The target is an ABC transporter-related protein from Halorubrum, possibly a single domain of it: MRIDITNVHRRYDDVAALDGVDFTVESGEAYGLVGTNGAGKSTLFGLIAGHDRPDEGAITVGDRDVRELGWRIREAIGVLPEDPGFPPGETGRETLAFHADVRGIGASPEDAAERIAGAAATVGLGDAIDRPIDGYSKGMRRRLGLAAALLANPSVLLLDEPTAGLDPNGVAALREVLTRVREETGVTILMATHALREAERVCDRVGVLDDGRLVAEGTPDELGADHEDGLEGAFVSLTGGGRDA

The starting design is a 69-residue minibinder: MRFPYYEVAEELREFLKSEDFKLSEETLEVIEGMFSDSEIAAYLLYAREDPEKREQVRKALKRYLERIE

In silico complex, binder last:
Amino acid sequence: MRIDITNVHRRYDDVAALDGVDFTVESGEAYGLVGTNGAGKSTLFGLIAGHDRPDEGAITVGDRDVRELGWRIREAIGVLPEDPGFPPGETGRETLAFHADVRGIGASPEDAAERIAGAAATVGLGDAIDRPIDGYSKGMRRRLGLAAALLANPSVLLLDEPTAGLDPNGVAALREVLTRVREETGVTILMATHALREAERVCDRVGVLDDGRLVAEGTPDELGADHEDGLEGAFVSLTGGGRDA
Amino acid sequence: MRFPYYEVAEELREFLKSEDFKLSEETLEVIEGMFSDSEIAAYLLYAREDPEKREQVRKALKRYLERIE
């Protein structure tokens, strides 16, 4: 499904967290929303996920406004938060079973079990889901959160800082999982990140968000074309220069 | 902040206390400690708008609570 963000504003007291944001993520596209903390990325993700309402403008997923069909749009959207929360003492399987149960996933208990096992395999956890989450690495917790997001076979996947805090092996493992998911399902991905190298490696297009505004958009190659450091150099130029000018 | 978790947690509390769920304060505190995932909290809030989804969520929560007790 495509995502359309049209003239979106969001204010908190005196602060315009989003100040007229417009962009489109095409169906099956991986789009990187890059910016510093405080640029508006988390605010925008909350609006797309339907957890908050824009002050102005509209957000649609597959031609449906995210506010109008709350539970229906949520079946189409999978969300990986930056730090997914899991109950202490549970196994990965028990947590995935709860997510499946709440969302009504699986035509039968056997079908739900197959979908849980499939999601675990897709994210590279396999049999580790039978172990307590207390023993998981940060990368394993991130991949468990991704498995939960994938249970309903979403058309849109929202990833909030998916590589934050991971070591190089964890980053590489997550990148391979995202590649596999895209190839197997054709899912549309919107990724919020400040990890510009990962945006270059994963995303087809990138939007640069600064102070609640989309200040640039294009492929990583287009945005980085005039910079030795590629997208990273372009990002510094686009976001730092505004304050110093 | 990705999502104002404070506001979502409060809305979740009100929903769970004022609907057919009627959970005790102690049980609510356990659930809130377990549901830090904004997706689950938002799904529960939207389930209030559809009686069939509300019942599905209520049954899932009861099964979960029986398992951990």
């Amino acid at each position: 499904m495509r995502i359309d963000i049209t003239n979106v504003h969001r204010r908190y007291d005196d602060v315009a967290a989003l100040d007229g944001v417009d962009f489109t993520v095409e169906s099956g596209e991986a789009y990187g929303l890059v910016g510093t903390n405080g640029a508006g990325k988390s605010t925008l993700f909350g609006l797309i996920a339907g957890h908050d309402r824009p002050d102005e403008g509209a957000i649609t997923v597959g031609d449906r406004d995210v506010r109008e069909l709350g539970w229906r749009i949520r079946e189409a959207i999978g969300v990986l938060p930056e730090d997914p929360g899991f109950p202490p003492g549970e196994t990965g399987r028990e947590t995935l079973a709860f997510h499946a149960d709440v969302r009504g996933i699986g035509a039968s208990p056997e079908d739900a079990a197959e979908r849980i096992a499939g999601a675990a395999a897709t994210v590279g956890l396999g049999d580790a889901i039978d172990r307590p989450i207390d023993g998981y690495s940060k990368g394993m917790r991130r991949r468990l959160g991704l498995a939960a997001a994938l249970l309903a076979n979403p058309s849109v996947l929202l990833l909030d800082e998916p590589t934050a805090g991971l070591d190089p092996n964890g980053v590489a493992a997550l990148r391979e999982v995202l590649t596999r998911v895209r190839e197997e399902t054709g899912v549309t991905i919107l990724m919020a990140t400040h990890a510009l190298r990962e945006a270059e490696r994963v995303c087809d297009r990138v939007g640069v968000l600064d102070d609640g505004r989309l200040v640039a958009e294009g492929t990583p190659d287009e945005l980085g074309a005039d910079h030795e450091d590629g997208l990273e150099g372009a990002f510094v130029s686009l976001t730092g220069g505004g304050r110093d000018a | 902040m990705r999502f104002p978790y404070y506001e979502v947690a409060e809305e979740l509390r009100e929903f769970l206390k004022s609907e057919d769920f009627k959970l005790s304060e102690e049980t609510l505190e356990v659930i809130e400690g377990m549901f830090s995932d904004s997706e689950i909290a938002a799904y529960l809030l939207y389930a209030r708008e559809d009686p069939e989804k509300r019942e599905q969520v209520r049954k899932a929560l009861k099964r979960y609570l029986e398992r951990i007790e």

The binder's helices cover a hydrophobic patch around target Pro87, Phe98 and Val102 and extend to target Trp71, while its N-terminal loop reaches target Asp160. Charged target residues, including Arg74, Glu90 and Asp101, lie among these nonpolar groups. All structures and outcomes here are model predictions, not experimental results. Each candidate is compared with the parent sequence, meaning the best design so far.

Once V30R/M34H/D37H is made, the predicted interaction with the target is strengthened. Binder His34 keeps methionine's contact with target Pro87 and adds Thr95 and Phe98. Binder Asp37 only grazed the target, whereas His37 lies against its Pro84, Phe86 and His99. Binder Arg30 merely brushes the surface. The histidine rings plausibly suit this proline-rich, aromatic patch, although no swap is tested alone. All three carry forward.

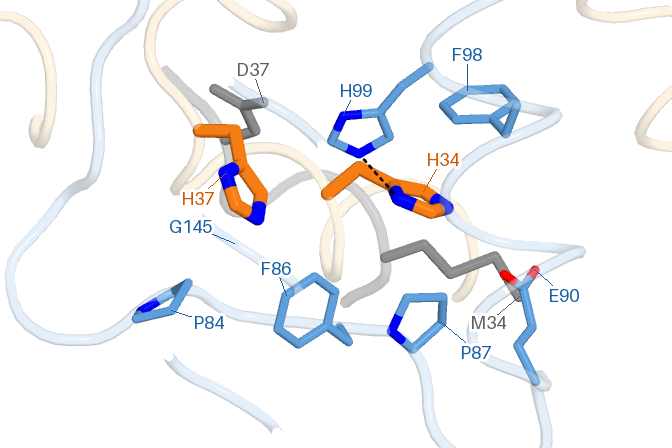
M34H/D37H near target Pro84, Phe86, Pro87, Phe98 and His99, with old side chains overlaid in gray, new ones in orange and target residues in blue. Dashes in these pictures mark polar contacts in a single prediction; a bond that most other predictions lack is treated as absent in the text.

With K53V/Q56N in place, predicted binding rises. Binder Val53 rests on target Trp71 as lysine did, while the shorter Asn56 gives up a hydrogen bond to the backbone of target Val102. Elsewhere, binder Glu39 gains a salt bridge to target Arg74, and binder Asp50 a hydrogen bond to target Trp71, so the benefit may be indirect. Both swaps are kept.

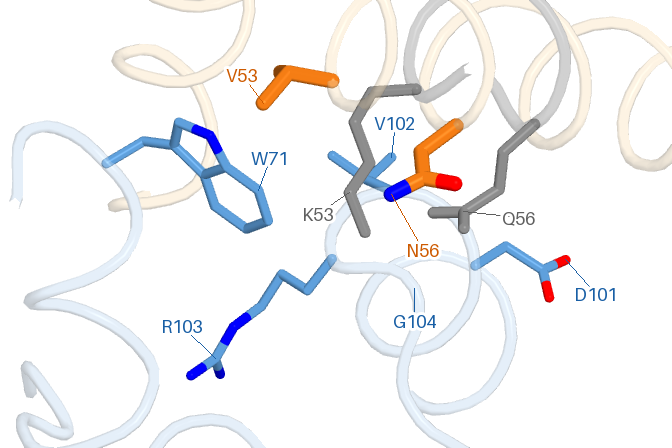
K53V/Q56N with target Trp71 and Asp101 through Gly104.

Binding is next evaluated for G33E/I40L, which helps in the model. Binder Glu33 supplies a side chain to lean on target Pro87, which glycine scarcely reached. Binder Leu40 retains isoleucine's contacts with target Phe98, His99 and Val102 and extends to Arg103. Fuller packing is a likely explanation, and the pair enters the parent sequence.

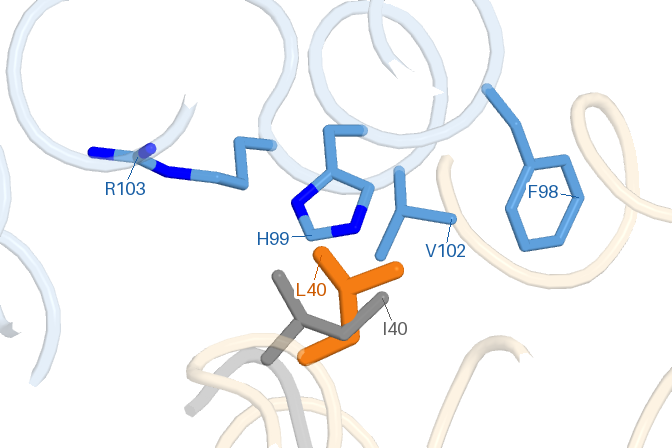
I40L beside target Phe98, His99, Val102 and Arg103.

If M1F/E10R/S38P is engineered into this binder, the target is expected to find it a tighter partner. Binder Met1 made only glancing contact, but Phe1 settles against target Phe45, Ala49, His51, Val79 and Asp160, a largely nonpolar group suited to an aromatic ring. Binder Pro38 meets target Pro81, and binder Arg2 gains hydrogen bonds to target Tyr12 and Ser42. Binder Arg10 makes no lasting contact but is retained with the other swaps.

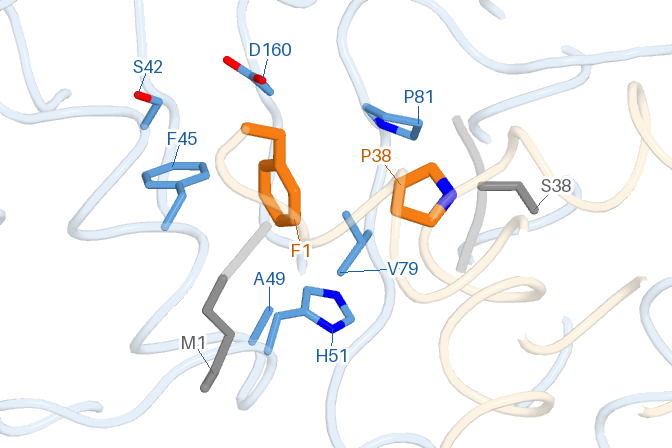
M1F/S38P among target Phe45, Ala49, His51, Val79, Pro81 and Asp160.

Introduced into the binder, F1N/Y43Q/V57N compromises the computed affinity. Binder Asn1 loses all of phenylalanine's contacts. Binder Gln43 forms hydrogen bonds to target Arg74 and the Val102 backbone but gives up tyrosine's packing on Trp71 and Arg103, while binder position 57 stays peripheral. The new polar bonds apparently cannot repay the loss of the aromatic rings, and the parent sequence stands.

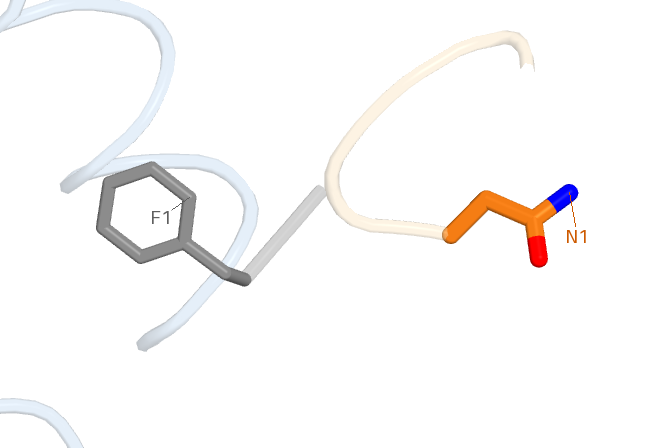
F1N, with the old binder overlaid on the new pose and no target residue near enough to draw.

Swapping in F35L/S36G/E39D leaves a weaker predicted binder. Its Leu35 fails to reach target Phe98 and Val102 as phenylalanine did, and its Gly36 gains a backbone hydrogen bond to target Gly85. Binder Asp39 keeps the salt bridge to target Arg74 but trades His51 and Val79 for His99 and Arg103. Lost nonpolar packing may outweigh these additions. The candidate is dropped.

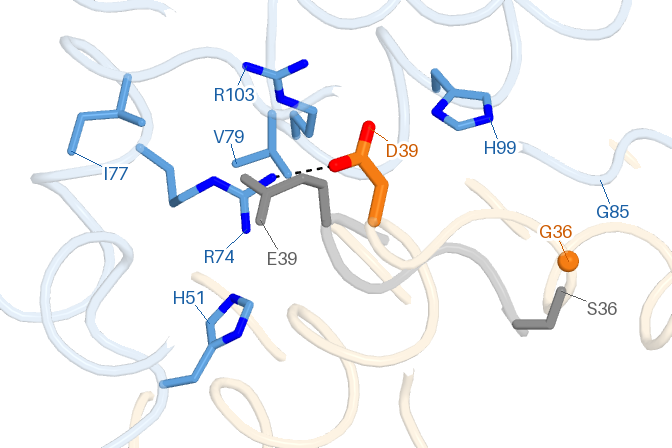
S36G/E39D with target His51, Arg74, Val79, Gly85, His99 and Arg103.

Once Y46W/Y64F is made, the modelled interaction remains about as strong as in the parent sequence. Binder Trp46 adds target Arg74 to its contacts with Gly70 and Trp71. Binder Phe64 stays on target Phe98 but, lacking a hydroxyl, loses the hydrogen bond to Glu90. A gain and a loss may cancel, or both may matter little. The parent sequence is unchanged.

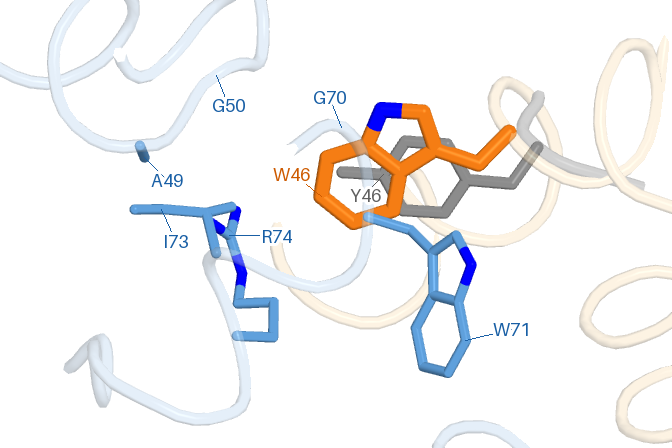
Y46W beside target Gly50, Gly70, Trp71 and Arg74.

With Y5K/Y46W in place, computed binding rises. Binder Trp46 now lies against target Trp71 and Arg72, and binder Phe3 and Leu45 also close around that tryptophan. Binder Arg2 gains a hydrogen bond to the backbone of target Glu82, although binder Phe1 sheds some contacts. Neither tyrosine nor lysine at binder position 5 steadily touches the target. Since Y46W gave no net gain alongside Y64F, the benefit may depend on keeping binder Tyr64 or on an indirect effect of Y5K. Both swaps carry forward.

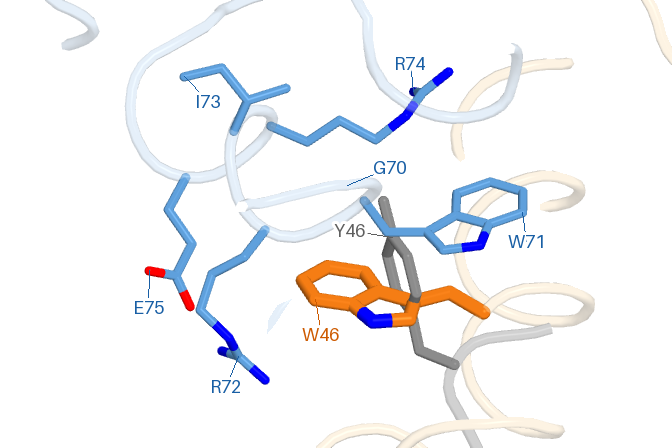
Y46W beside target Trp71, Arg72, Arg74 and Glu75.

Evaluation of E49R/D50Y shows that it badly hurts predicted binding. Binder Arg49 loses glutamate's hydrogen bond to target Trp71, and binder Tyr50 exchanges a salt bridge with target Arg72 for packing on Trp71. The pose shifts, drawing binder Phe1 off target Phe45 and Val79. Acidic side chains seem better matched to this arginine-bearing region, and neither swap is kept.

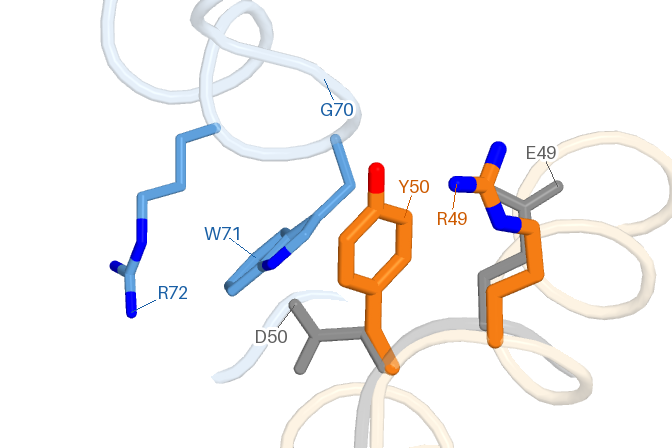
E49R/D50Y with target Gly70, Trp71 and Arg72.

If E39W/N56D is engineered in, the target is expected to find the binder a far looser partner. Binder Trp39 contacts target Ala49, Ile73 and Val79 but cannot form glutamate's salt bridge with Arg74. In a shifted pose, that arginine pairs with binder Asp56 instead, and binder Arg30 loses a salt bridge to target Glu90. Added bulk and relocated charge could each displace the binder. The candidate is set aside.

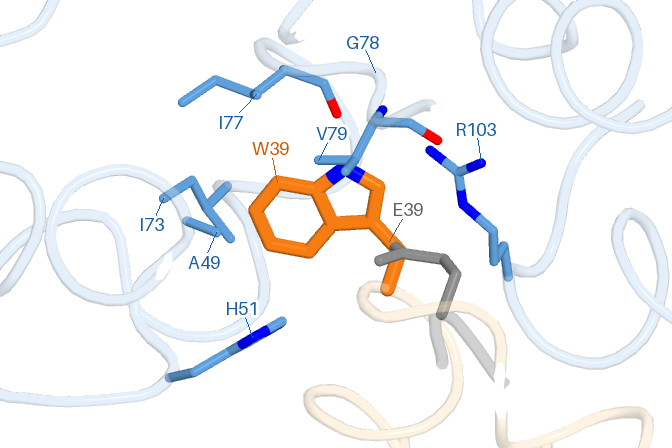
E39W among target Ala49, His51, Ile73 and Val79.

Introduced into the binder, E33I/L45A severely compromises the modelled affinity. Binder Ile33 loses touch with target Pro87, and the small Ala45 no longer reaches target Trp71. The binder moves, and its Phe1 leaves target Phe45 and Val79. The original side chains may brace separate parts of the interface, though their contributions cannot be separated here. Both are retained.

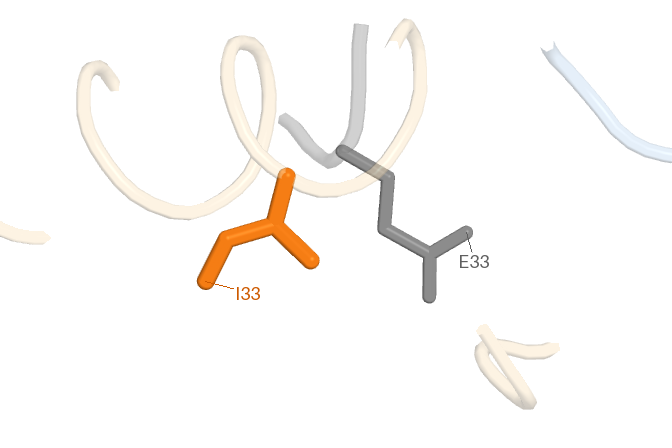
E33I, with the old binder overlaid on the new pose and no target residue within drawing range.

Swapping in A42V/E49R is predicted to leave a much weaker binder. Its Val42 meets target His51, whereas alanine sat against Trp71, and its Arg49 again lacks the hydrogen bond to that tryptophan. The pose changes here too. E49R is suspect because both candidates containing it fare badly, but it is never tested alone. The parent sequence stays.

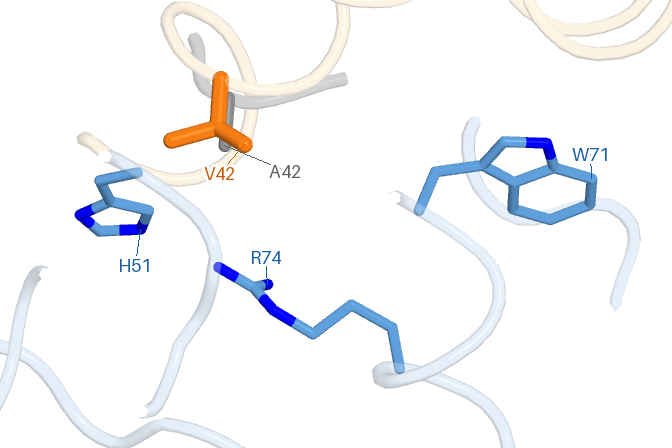
A42V with target His51, Trp71 and Arg74.

Once F1G/A42E/I68V is made, the computed interaction is greatly undermined. Binder Gly1 has no side chain to place against target Phe45, Val79 and Leu158. Binder Glu42 leaves target Trp71 for a hydrogen bond to His51 and a salt bridge to Arg74, while binder position 68 stays out of contact. As the pose shifts, polar gains again seem a poor exchange for nonpolar packing. These swaps are discarded.

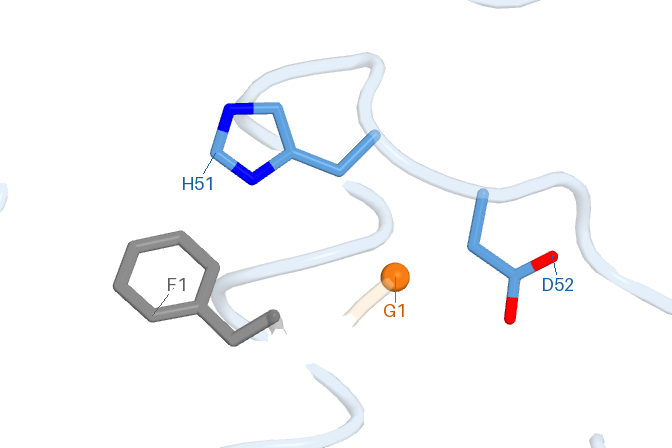
F1G near target His51 and Asp52, with the old binder overlaid on the new pose.

With R2E/S36T in place, predicted binding falls sharply. Binder Glu2 loses arginine's hydrogen bond to the backbone of target Glu82, and its negative charge may be unwelcome near that acidic residue. Binder Thr36 gains a backbone hydrogen bond to target Gly85, but the pose shifts and binder Phe1 and Phe3 both lose packing. Neither swap is adopted.

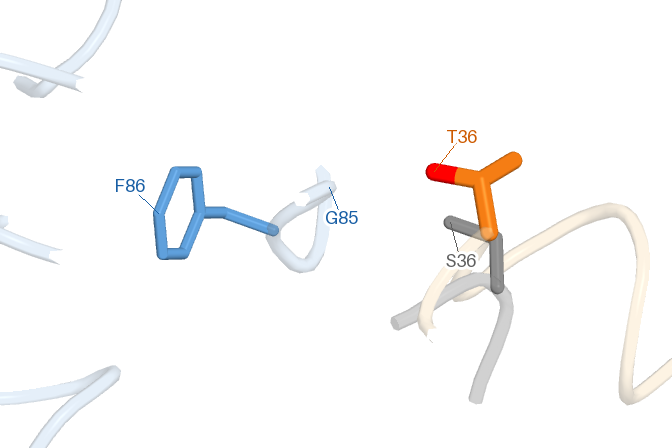
S36T beside target Gly85 and Phe86.

Binding is evaluated for Y43W/R63M, which hurts it greatly in the model. Binder Trp43 adds contacts with target Trp71 and Arg74, but the uncharged Met63 forfeits a salt bridge to target Asp101. The binder shifts, and its Phe1 again leaves target Phe45 and Val79. Either the larger ring or the missing charge could be responsible, and the candidate is rejected.

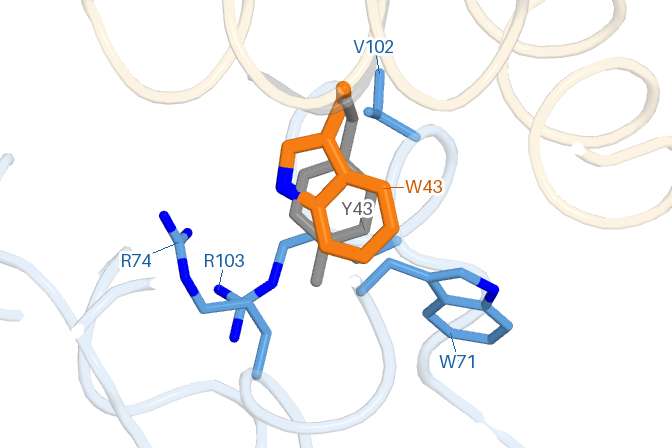
Y43W among target Trp71, Arg74, Val102 and Arg103.

The best design carries M1F/Y5K/E10R/V30R/G33E/M34H/D37H/S38P/I40L/Y46W/K53V/Q56N. It is predicted to bind far better than the starting design, with a confidently modelled interface: FRFPKYEVARELREFLKSEDFKLSEETLERIEEHFSHPELAAYLLWAREDPEVRENVRKALKRYLERIE

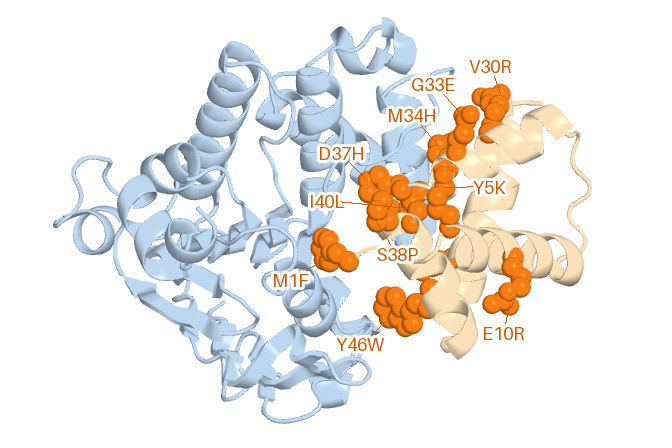
The final complex, with the target in pale blue, the binder in pale orange and side chains that differ from the start as orange spheres.

The predictions favor a binder that covers several nonpolar patches at once. An aromatic ring at binder position 1 fits against target Phe45, Val79 and Leu158. Binder His34, His37 and Pro38 lay rings along the target's loop from Pro81 to Pro87, while binder Phe35, Leu40, Tyr43 and Tyr64 supply hydrophobic surface for the stretch from target Phe98 to Arg103. Target Trp71 is best surrounded by binder Phe3, Leu45, Trp46 and a small Ala42.

Around this packing, the predictions favor complementary polar groups: acids at binder positions 39, 49 and 50 for target Arg74, Trp71 and Arg72, respectively, and arginines at binder positions 2, 30 and 63 for the target's Glu82 backbone, Glu90 and Asp101. They disfavor candidates that strip the rings from binder positions 1 or 35, remove or reverse the charges at 2, 39, 49, 50 or 63, or add bulk at 39, 42 or 43. These preferences are inferred from grouped swaps, but they suggest that a new local contact is seldom worth disturbing the overall pose.